Mutations in a nanobody designed against a flavin reductase-like protein

The target is a flavin reductase-like domain-containing protein from leotiomyceta.

Target sequence: MHHQISPAILYWGTPVVLITSENEDGTSNIAPMSSAWWLGDRSMIGLGSSAQTTKNIIRTQQCVLNLPSEDMTAHVNSLARTTGANPVNAWKESAGYRFVKDKFAHAKLTPQPSDLVSPSRIQECPVHMEAELTEATGLMKDSPSEKGTIFAMELKILRVHVEDELRLGGYANRIDSEKWQPLIMCFSEFYGMGKTKLVPSRLSEIDEEAYRSRPPKAPATQIATDNEEKYVLISEKHGGSRELV

Starting nanobody sequence, numbered sequentially: QVQLVETGGGLVQPGGSLRLSCTASGFTFKHYRMNWVRQAPGKGLEWLSLIKSILGDTSYADSVKGRFTISRDNAKNTLYLQMNSLQPDDTAVYFCARINLIKIDPTDPPFDHWGQGTQVTVSS

Structure prediction before any mutation:
Amino acid sequence: MHHQISPAILYWGTPVVLITSENEDGTSNIAPMSSAWWLGDRSMIGLGSSAQTTKNIIRTQQCVLNLPSEDMTAHVNSLARTTGANPVNAWKESAGYRFVKDKFAHAKLTPQPSDLVSPSRIQECPVHMEAELTEATGLMKDSPSEKGTIFAMELKILRVHVEDELRLGGYANRIDSEKWQPLIMCFSEFYGMGKTKLVPSRLSEIDEEAYRSRPPKAPATQIATDNEEKYVLISEKHGGSRELV
Amino acid sequence: QVQLVETGGGLVQPGGSLRLSCTASGFTFKHYRMNWVRQAPGKGLEWLSLIKSILGDTSYADSVKGRFTISRDNAKNTLYLQMNSLQPDDTAVYFCARINLIKIDPTDPPFDHWGQGTQVTVSS
Repeated sequence: MHHQISPAILYWGTPVVLITSENEDGTSNIAPMSSAWWLGDRSMIGLGSSAQTTKNIIRTQQCVLNLPSEDMTAHVNSLARTTGANPVNAWKESAGYRFVKDKFAHAKLTPQPSDLVSPSRIQECPVHMEAELTEATGLMKDSPSEKGTIFAMELKILRVHVEDELRLGGYANRIDSEKWQPLIMCFSEFYGMGKTKLVPSRLSEIDEEAYRSRPPKAPATQIATDNEEKYVLISEKHGGSRELV
Repeated sequence: QVQLVETGGGLVQPGGSLRLSCTASGFTFKHYRMNWVRQAPGKGLEWLSLIKSILGDTSYADSVKGRFTISRDNAKNTLYLQMNSLQPDDTAVYFCARINLIKIDPTDPPFDHWGQGTQVTVSS
């Protein structure tokens, strides 16, 4: 039996993301969030318009999406109620937020240089995605008093770094979903996945290369012109997205 | 204050070549995607080309693809447009422009800053 409700928050379970972005002084800010999803070579993220992360991304058009594993709860929790903004706005101050200048030292995290973008990657996170802002769209346009208080930001994923152990054996560009153990946010609480794969999905019957938006760039040790042509052909047939059913 | 200054326009014969430059100041040029647009006499603005900041990826309008090449030198804060095989209908004022990535209102402009433009005239 269903019951009609009006919840204040609608966070039904998503991976935690630690976003690194470059401050005006060249240092990297870290902010935890989970309003993110991926389709094709794109990510969409949702951020408040006044957040330091938002200001940094709009100014530099760059960020890194760092995905913590489920064993990183202490690192992520240490960032709770911290802000890279000084001074702290009134709402955040009343909610117990404080300014922290060095988020890496505070969270006991290690900065690692990025290849393409200015913000550091977080070494302890098993997955890093270097990203470029494509567009920031103000949300809530149907509510004049709330218009533009939240941005939906389209990011192009430029480079993906993964710990070697997460890769699927025999494949250069695939993740073993049984080895990836993301930290999950659900209604302001942290969870792991808790269980192994439940059942095979019928979506996995489609080869994931059919959804490729762009051919993979050859690694420095690979030259695979035929593979690049094959990948482009497959992607063009499917438009580069995977739909959940 | 953001400034964009185009140079390199002039008179050229059909089939000829020109290289336009756009010098940027007042913002961190290397972070921004940059564009060339043009306005022919009595016509609206036409987008020509884009170059991204990080990987240097480029894109072109069909009307100039294969003839025009956009490039940038971030150390010099300069954007370039190499124009080859020029034809009389390429006659226009050419502008460099910064794209407006922030879309709050439907009336928000597609570009937030422009240069003064440089005239290109293709005629015998």

All structures and effects on binding described here are computed, not measured.

The first variant combines R33→W in the nanobody's CDR1 with I54→V in CDR2. The starting design, the initial parent, cannot be placed reliably on the target, so its contacts are unknown. The pair is predicted to be deleterious. The variant's placement is also uncertain, leaving the result unexplained.

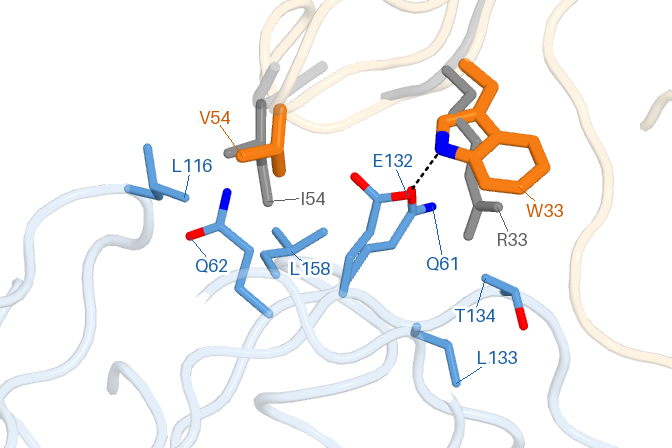
R33→W and I54→V with target Q62, L116, E132 and T134; old side chains are gray, new ones orange and target residues blue. The close-ups each come from a single predicted structure, whose polar contacts are dashed; the discussion ignores those that don't recur across predictions.

L55→I in CDR2 is paired with the charge reversal K103→E in CDR3, again at residues without assignable contacts. The calculation disfavors this variant. No dependable binding mode emerges to show why.

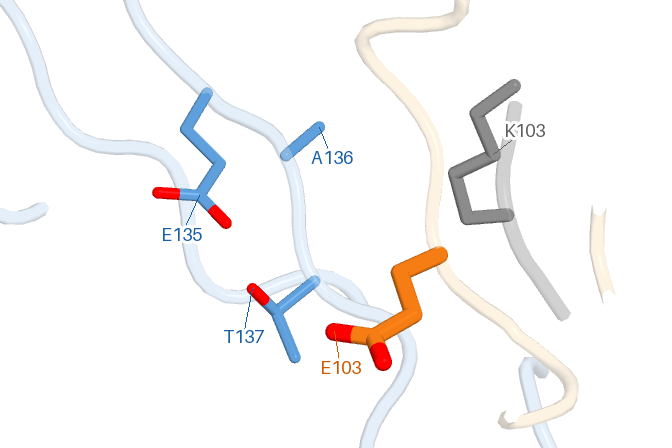
K103→E with target E135, A136 and T137.

L55→R and D57→N make CDR2 of the same parent more positive. Together they are predicted to diminish binding, and the complex remains too uncertain to interpret.

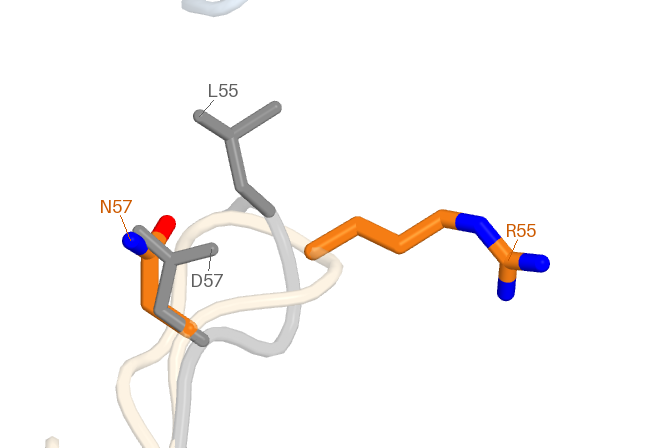
L55→R and D57→N, with the old binder overlaid on the new pose and no target residue near enough to draw.

Y32→K replaces a CDR1 aromatic ring, whose contacts are likewise unknown, with a flexible, positive side chain. The modelled interface improves, and this variant becomes the parent. The nanobody now adopts a defined pose, with K32 lightly contacting target I58, R59 and Q61. Lysine may suit this helix end, where backbone carbonyls are typically available to hydrogen-bond donors.

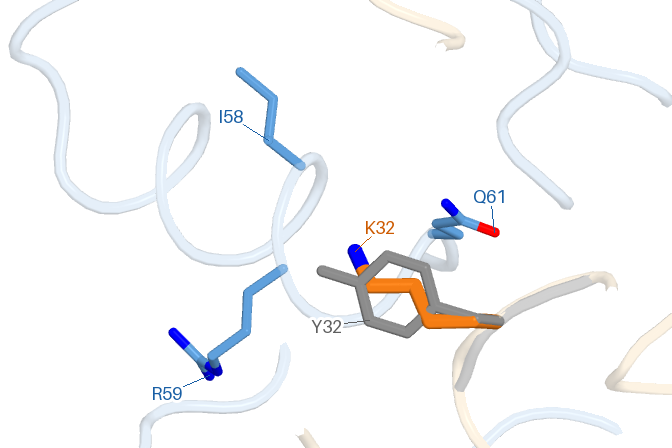
Y32→K with target I58, R59 and Q61, the old binder overlaid on the new pose.

The next variant carries I54→F and, in CDR3, I104→Q. In the parent, I54 rests against target Q62, L116, E132 and L158, and I104 against target K147 and F151. The pair is predicted to be strongly harmful. The defined pose is lost, perhaps because phenylalanine crowds its site or glutamine weakens nonpolar packing.

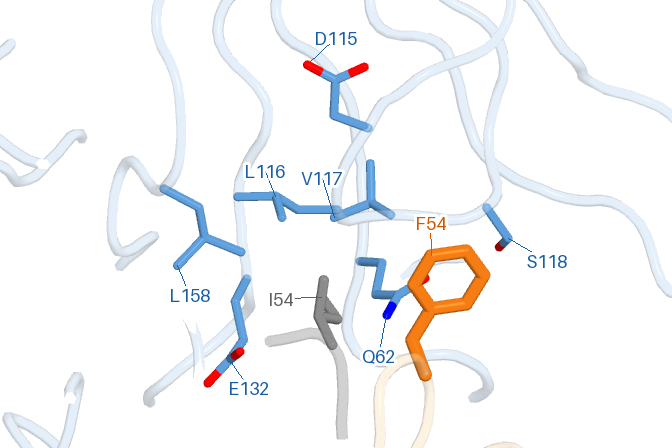
I54→F with target Q62, L116, V117, E132 and L158.

N35→F in CDR1 and P110→S in CDR3 alter residues that make no consistent target contact. The modelled interface deteriorates sharply. The nanobody can no longer be placed reliably; direct contacts do not explain this, although altered loop support is possible.

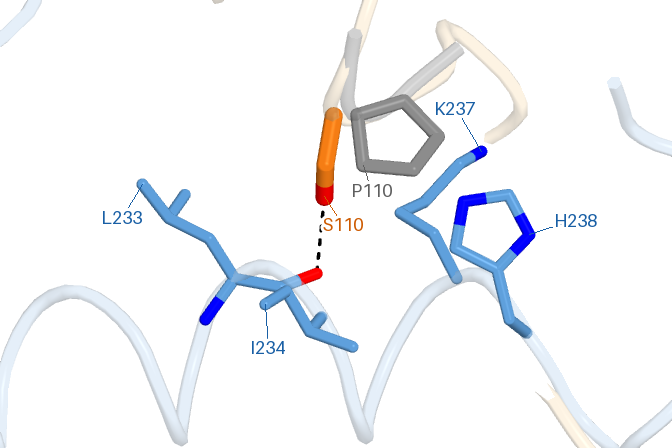
P110→S with target L233, I234, K237 and H238.

L55→F and S59→H both lie in CDR2, where L55 packs against target L116 and S59 grazes target E229. This combination is strongly disfavored by the calculation. It yields no reliable pose, and either enlarged side chain could be responsible.

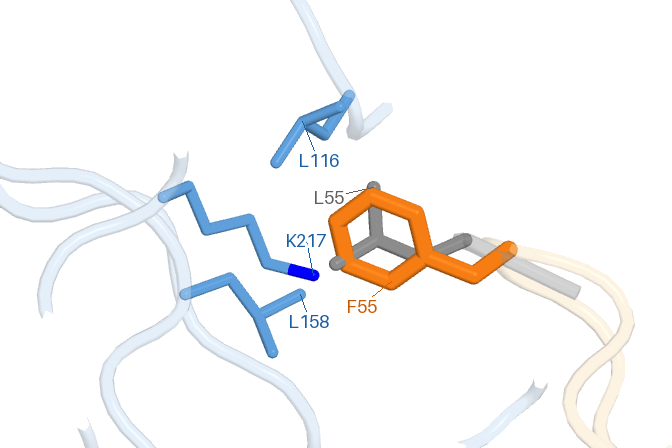
L55→F with target L116, L158 and K217.

L55→F is then made alone, replacing the same leucine beside target L116. It is predicted to diminish binding greatly, and the pose again becomes uncertain. This mutation therefore suffices for a large loss without S59→H, probably because a rigid ring fits poorly where leucine sits.

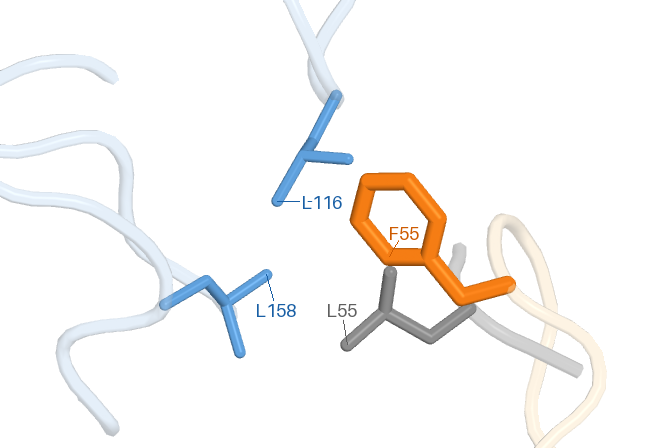
L55→F with target L116 and L158, the variant overlaid on the parent's pose.

P110→Y puts an aromatic residue at a CDR3 position with no persistent target partner. The change is predicted to be neutral, and the parent is retained. The pose shifts, but tyrosine also finds no lasting contact. Proline itself appears dispensable here.

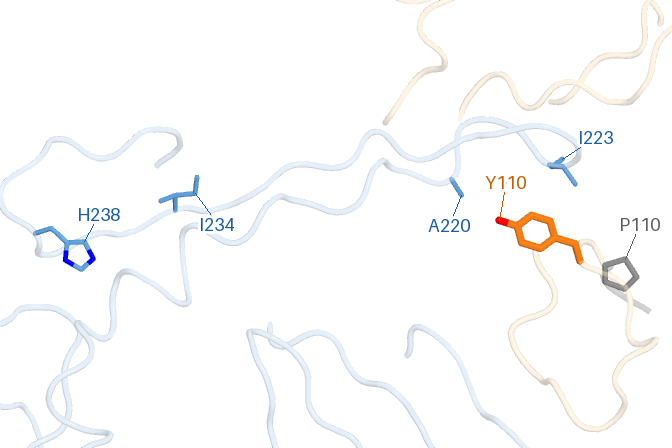
P110→Y with target A220, I223, I234 and H238.

L50→V shortens a CDR2 residue that lies against target Y231. It is predicted to be harmless but is not carried forward. In the shifted pose, that contact disappears, as does the packing of nanobody L101 against target T134, suggesting that neither is essential in this parent.

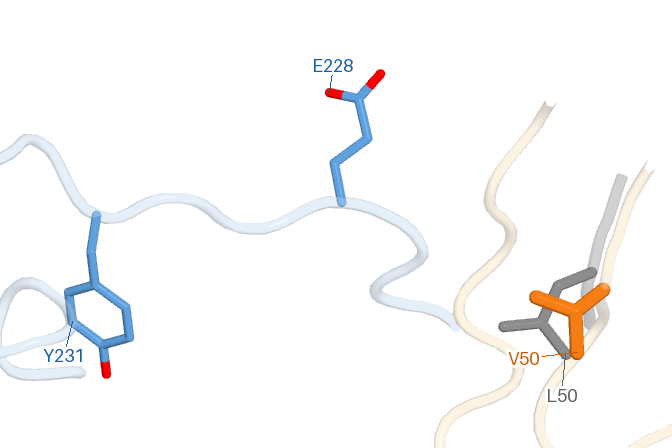
L50→V with target E228 and Y231.

I54→L is combined with K103→V. I54 occupies the target's Q62, L116, E132 and L158 patch, while K103 lies along target E135 and forms backbone-to-backbone hydrogen bonds with target A136 and G138. The calculation disfavors the pair. No trustworthy pose remains; altered branching could disturb either the CDR2 fit or the CDR3 backbone pairing.

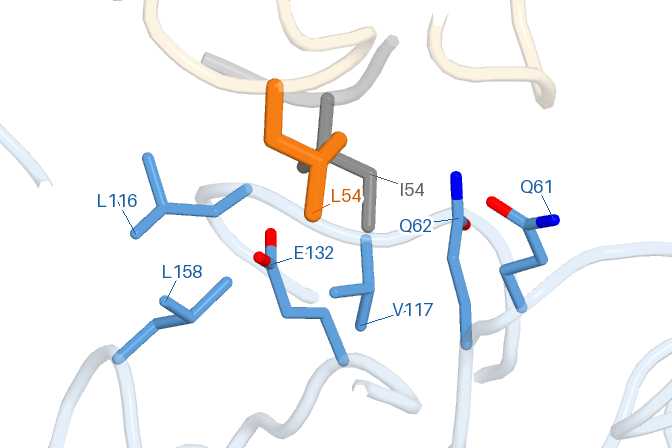
I54→L with target Q62, L116, V117, E132 and L158.

Another variant joins R33→P to I54→V. R33 forms a salt bridge with target E132 and a hydrogen bond to the backbone of target L133, while I54 sits in the patch just described. The predicted effect is neutral, so the parent stays. After a shift in pose, P33 contacts target Q61 and V54 keeps all four of isoleucine's partners. The arginine's polar contacts thus seem replaceable, and valine may fit because it shares isoleucine's β-branched shape.

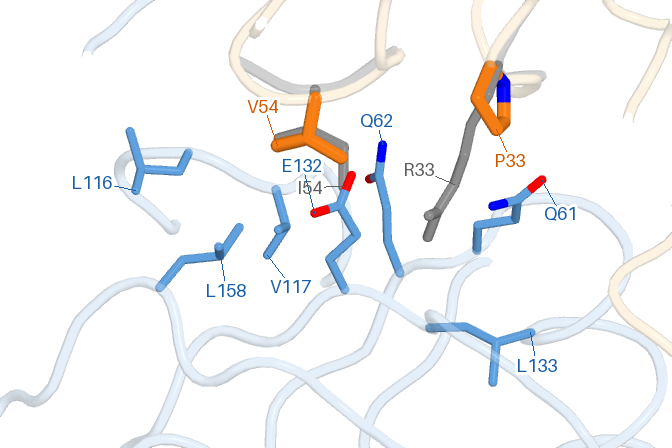
R33→P and I54→V with target Q61, Q62, L116, E132, L133 and L158.

I99→L moves the branch point of a CDR3 side chain that touches target Y231. It is predicted to boost binding and joins Y32→K in the parent. L99 touches the same tyrosine in a shifted pose, so the contacts alone do not explain the gain.

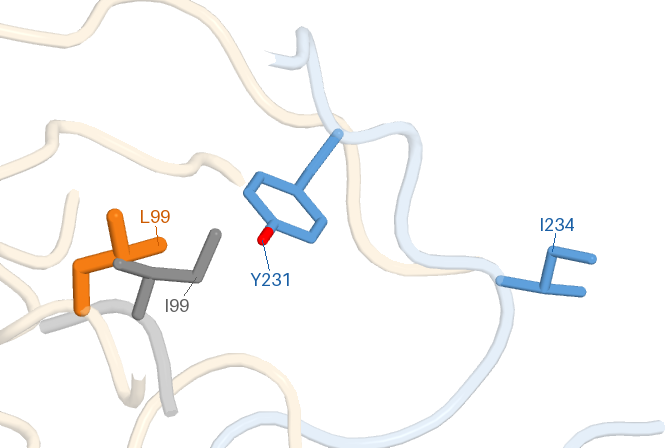
I99→L with target Y231 and I234.

L50→Y and I54→T are introduced together. In the new parent, L50 only brushes target E228, whereas I54 nestles among target Q62, L116, V117, E132 and L158. The variant is predicted to be highly deleterious, and its placement becomes unreliable. Threonine keeps the branching but brings a hydroxyl to a partly hydrophobic patch, a plausible cost, although the bulkier Y50 could also be responsible.

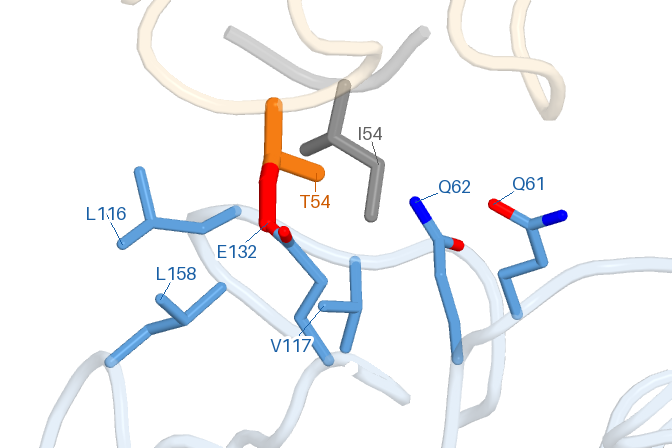
I54→T with target Q62, L116, V117, E132 and L158.

R33→W is next paired with I102→V in CDR3. R33 still bonds to target E132 and L133, and I102 contacts target I58 and F151. The calculation favors this variant, which becomes the parent. The pose adjusts: W33 lies against target E132 and T134, V102 keeps both partners, and nanobody H31 gains a backbone hydrogen bond to target Q61. The broad indole may compensate for the lost salt bridge by covering the strand surface, but neither mutation is isolated. The earlier loss with R33→W involved a different parent and partner mutation.

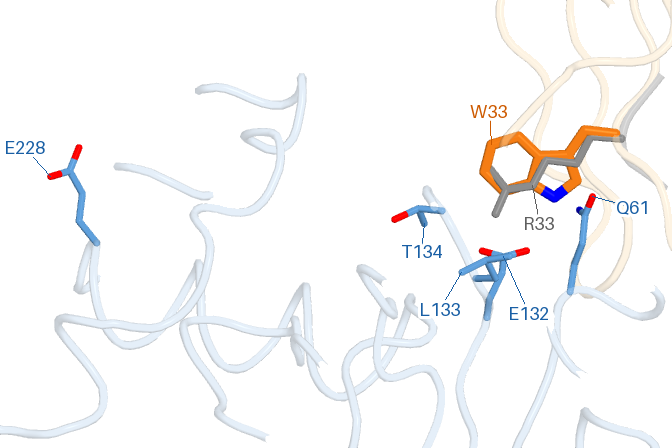
R33→W with target Q61, E132, L133 and T134.

L99→Q and L101→V both alter CDR3. L99 by now has no stable target contact, while L101 touches target Q61, L133 and T134 and pairs its backbone with that of target A136. The mutations are predicted to be beneficial, and both enter the parent. Q99 remains unengaged, and V101 keeps all but the L133 contact. As the pose shifts, nanobody W33 gains a hydrogen bond to target E132 and nanobody H31 loses its bond to target Q61. A smaller residue at 101 may let the loops settle differently, or a polar one may suit position 99; their contributions cannot be separated.

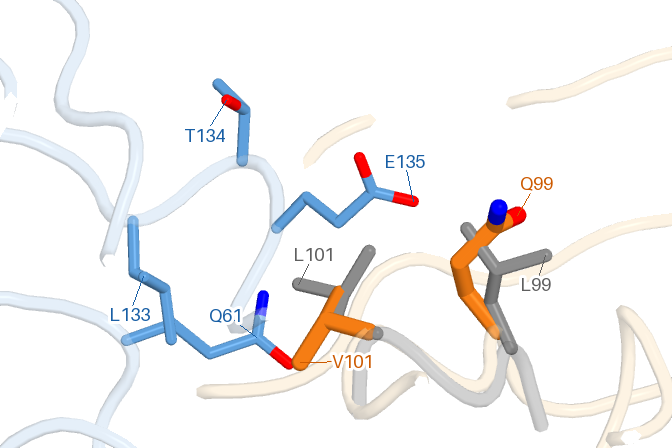
L99→Q and L101→V with target Q61, L133, T134 and E135.

H31→N in CDR1 accompanies K103→W. H31 rests on target T60, and K103 retains its contacts with target E135, A136 and G138. The modelled interface deteriorates, and the parent is kept. Those contacts nevertheless survive in a shifted pose, and new hydrogen bonds link nanobody N31, W103 and S53 to target Q62, E135 and E132, respectively. The contacts do not explain the loss, although removing a positive charge near target E135 may contribute.

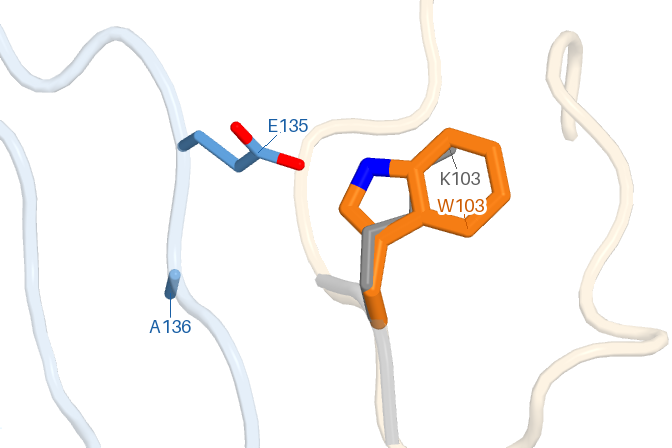
K103→W with target E135 and A136.

The best design carries Y32→K, R33→W, I99→Q, L101→V and I102→V. It has a confidently modelled interface and is predicted to bind far better than the start.

Final nanobody sequence: QVQLVETGGGLVQPGGSLRLSCTASGFTFKHKWMNWVRQAPGKGLEWLSLIKSILGDTSYADSVKGRFTISRDNAKNTLYLQMNSLQPDDTAVYFCARQNVVKIDPTDPPFDHWGQGTQVTVSS

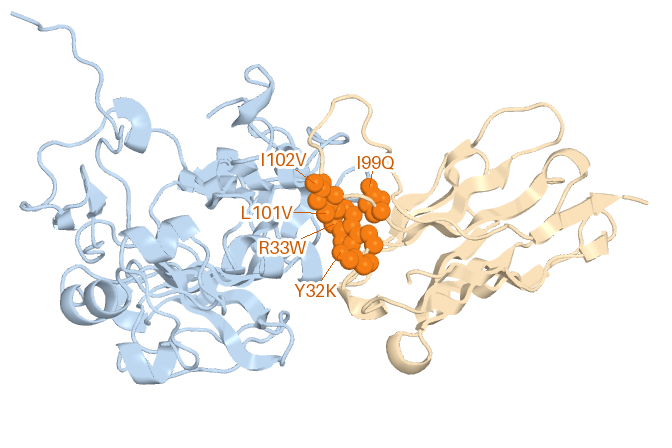
The final complex, with the target pale blue, the nanobody pale orange and side chains that differ from the start as orange spheres.

Against this target, the predictions favor a binder that engages with all three CDRs. In CDR1, lysine at 32 has the clearest individual support and, in the final model, hydrogen-bonds to the backbone of target I58 and R59. Tryptophan at 33, favored alongside I102→V, covers target E132 and T134. In CDR2, aliphatic residues suit the patch around target L116 and L158: isoleucine, or possibly valine, at 54 and leucine at 55. In CDR3, V101 and K103 pair with the target backbone at A136, with K103 also reaching G138. Nonpolar V102 and I104 meet target F151, and nanobody D105 forms a salt bridge with target K147.

The predictions argue against tyrosine at 32 and phenylalanine at 55. Less certainly, because the evidence comes from paired mutations, they disfavor phenylalanine, leucine or threonine at 54, replacement of K103, glutamine at 104, and N35→F together with P110→S. Additional hydrogen bonds do not by themselves ensure better predicted binding.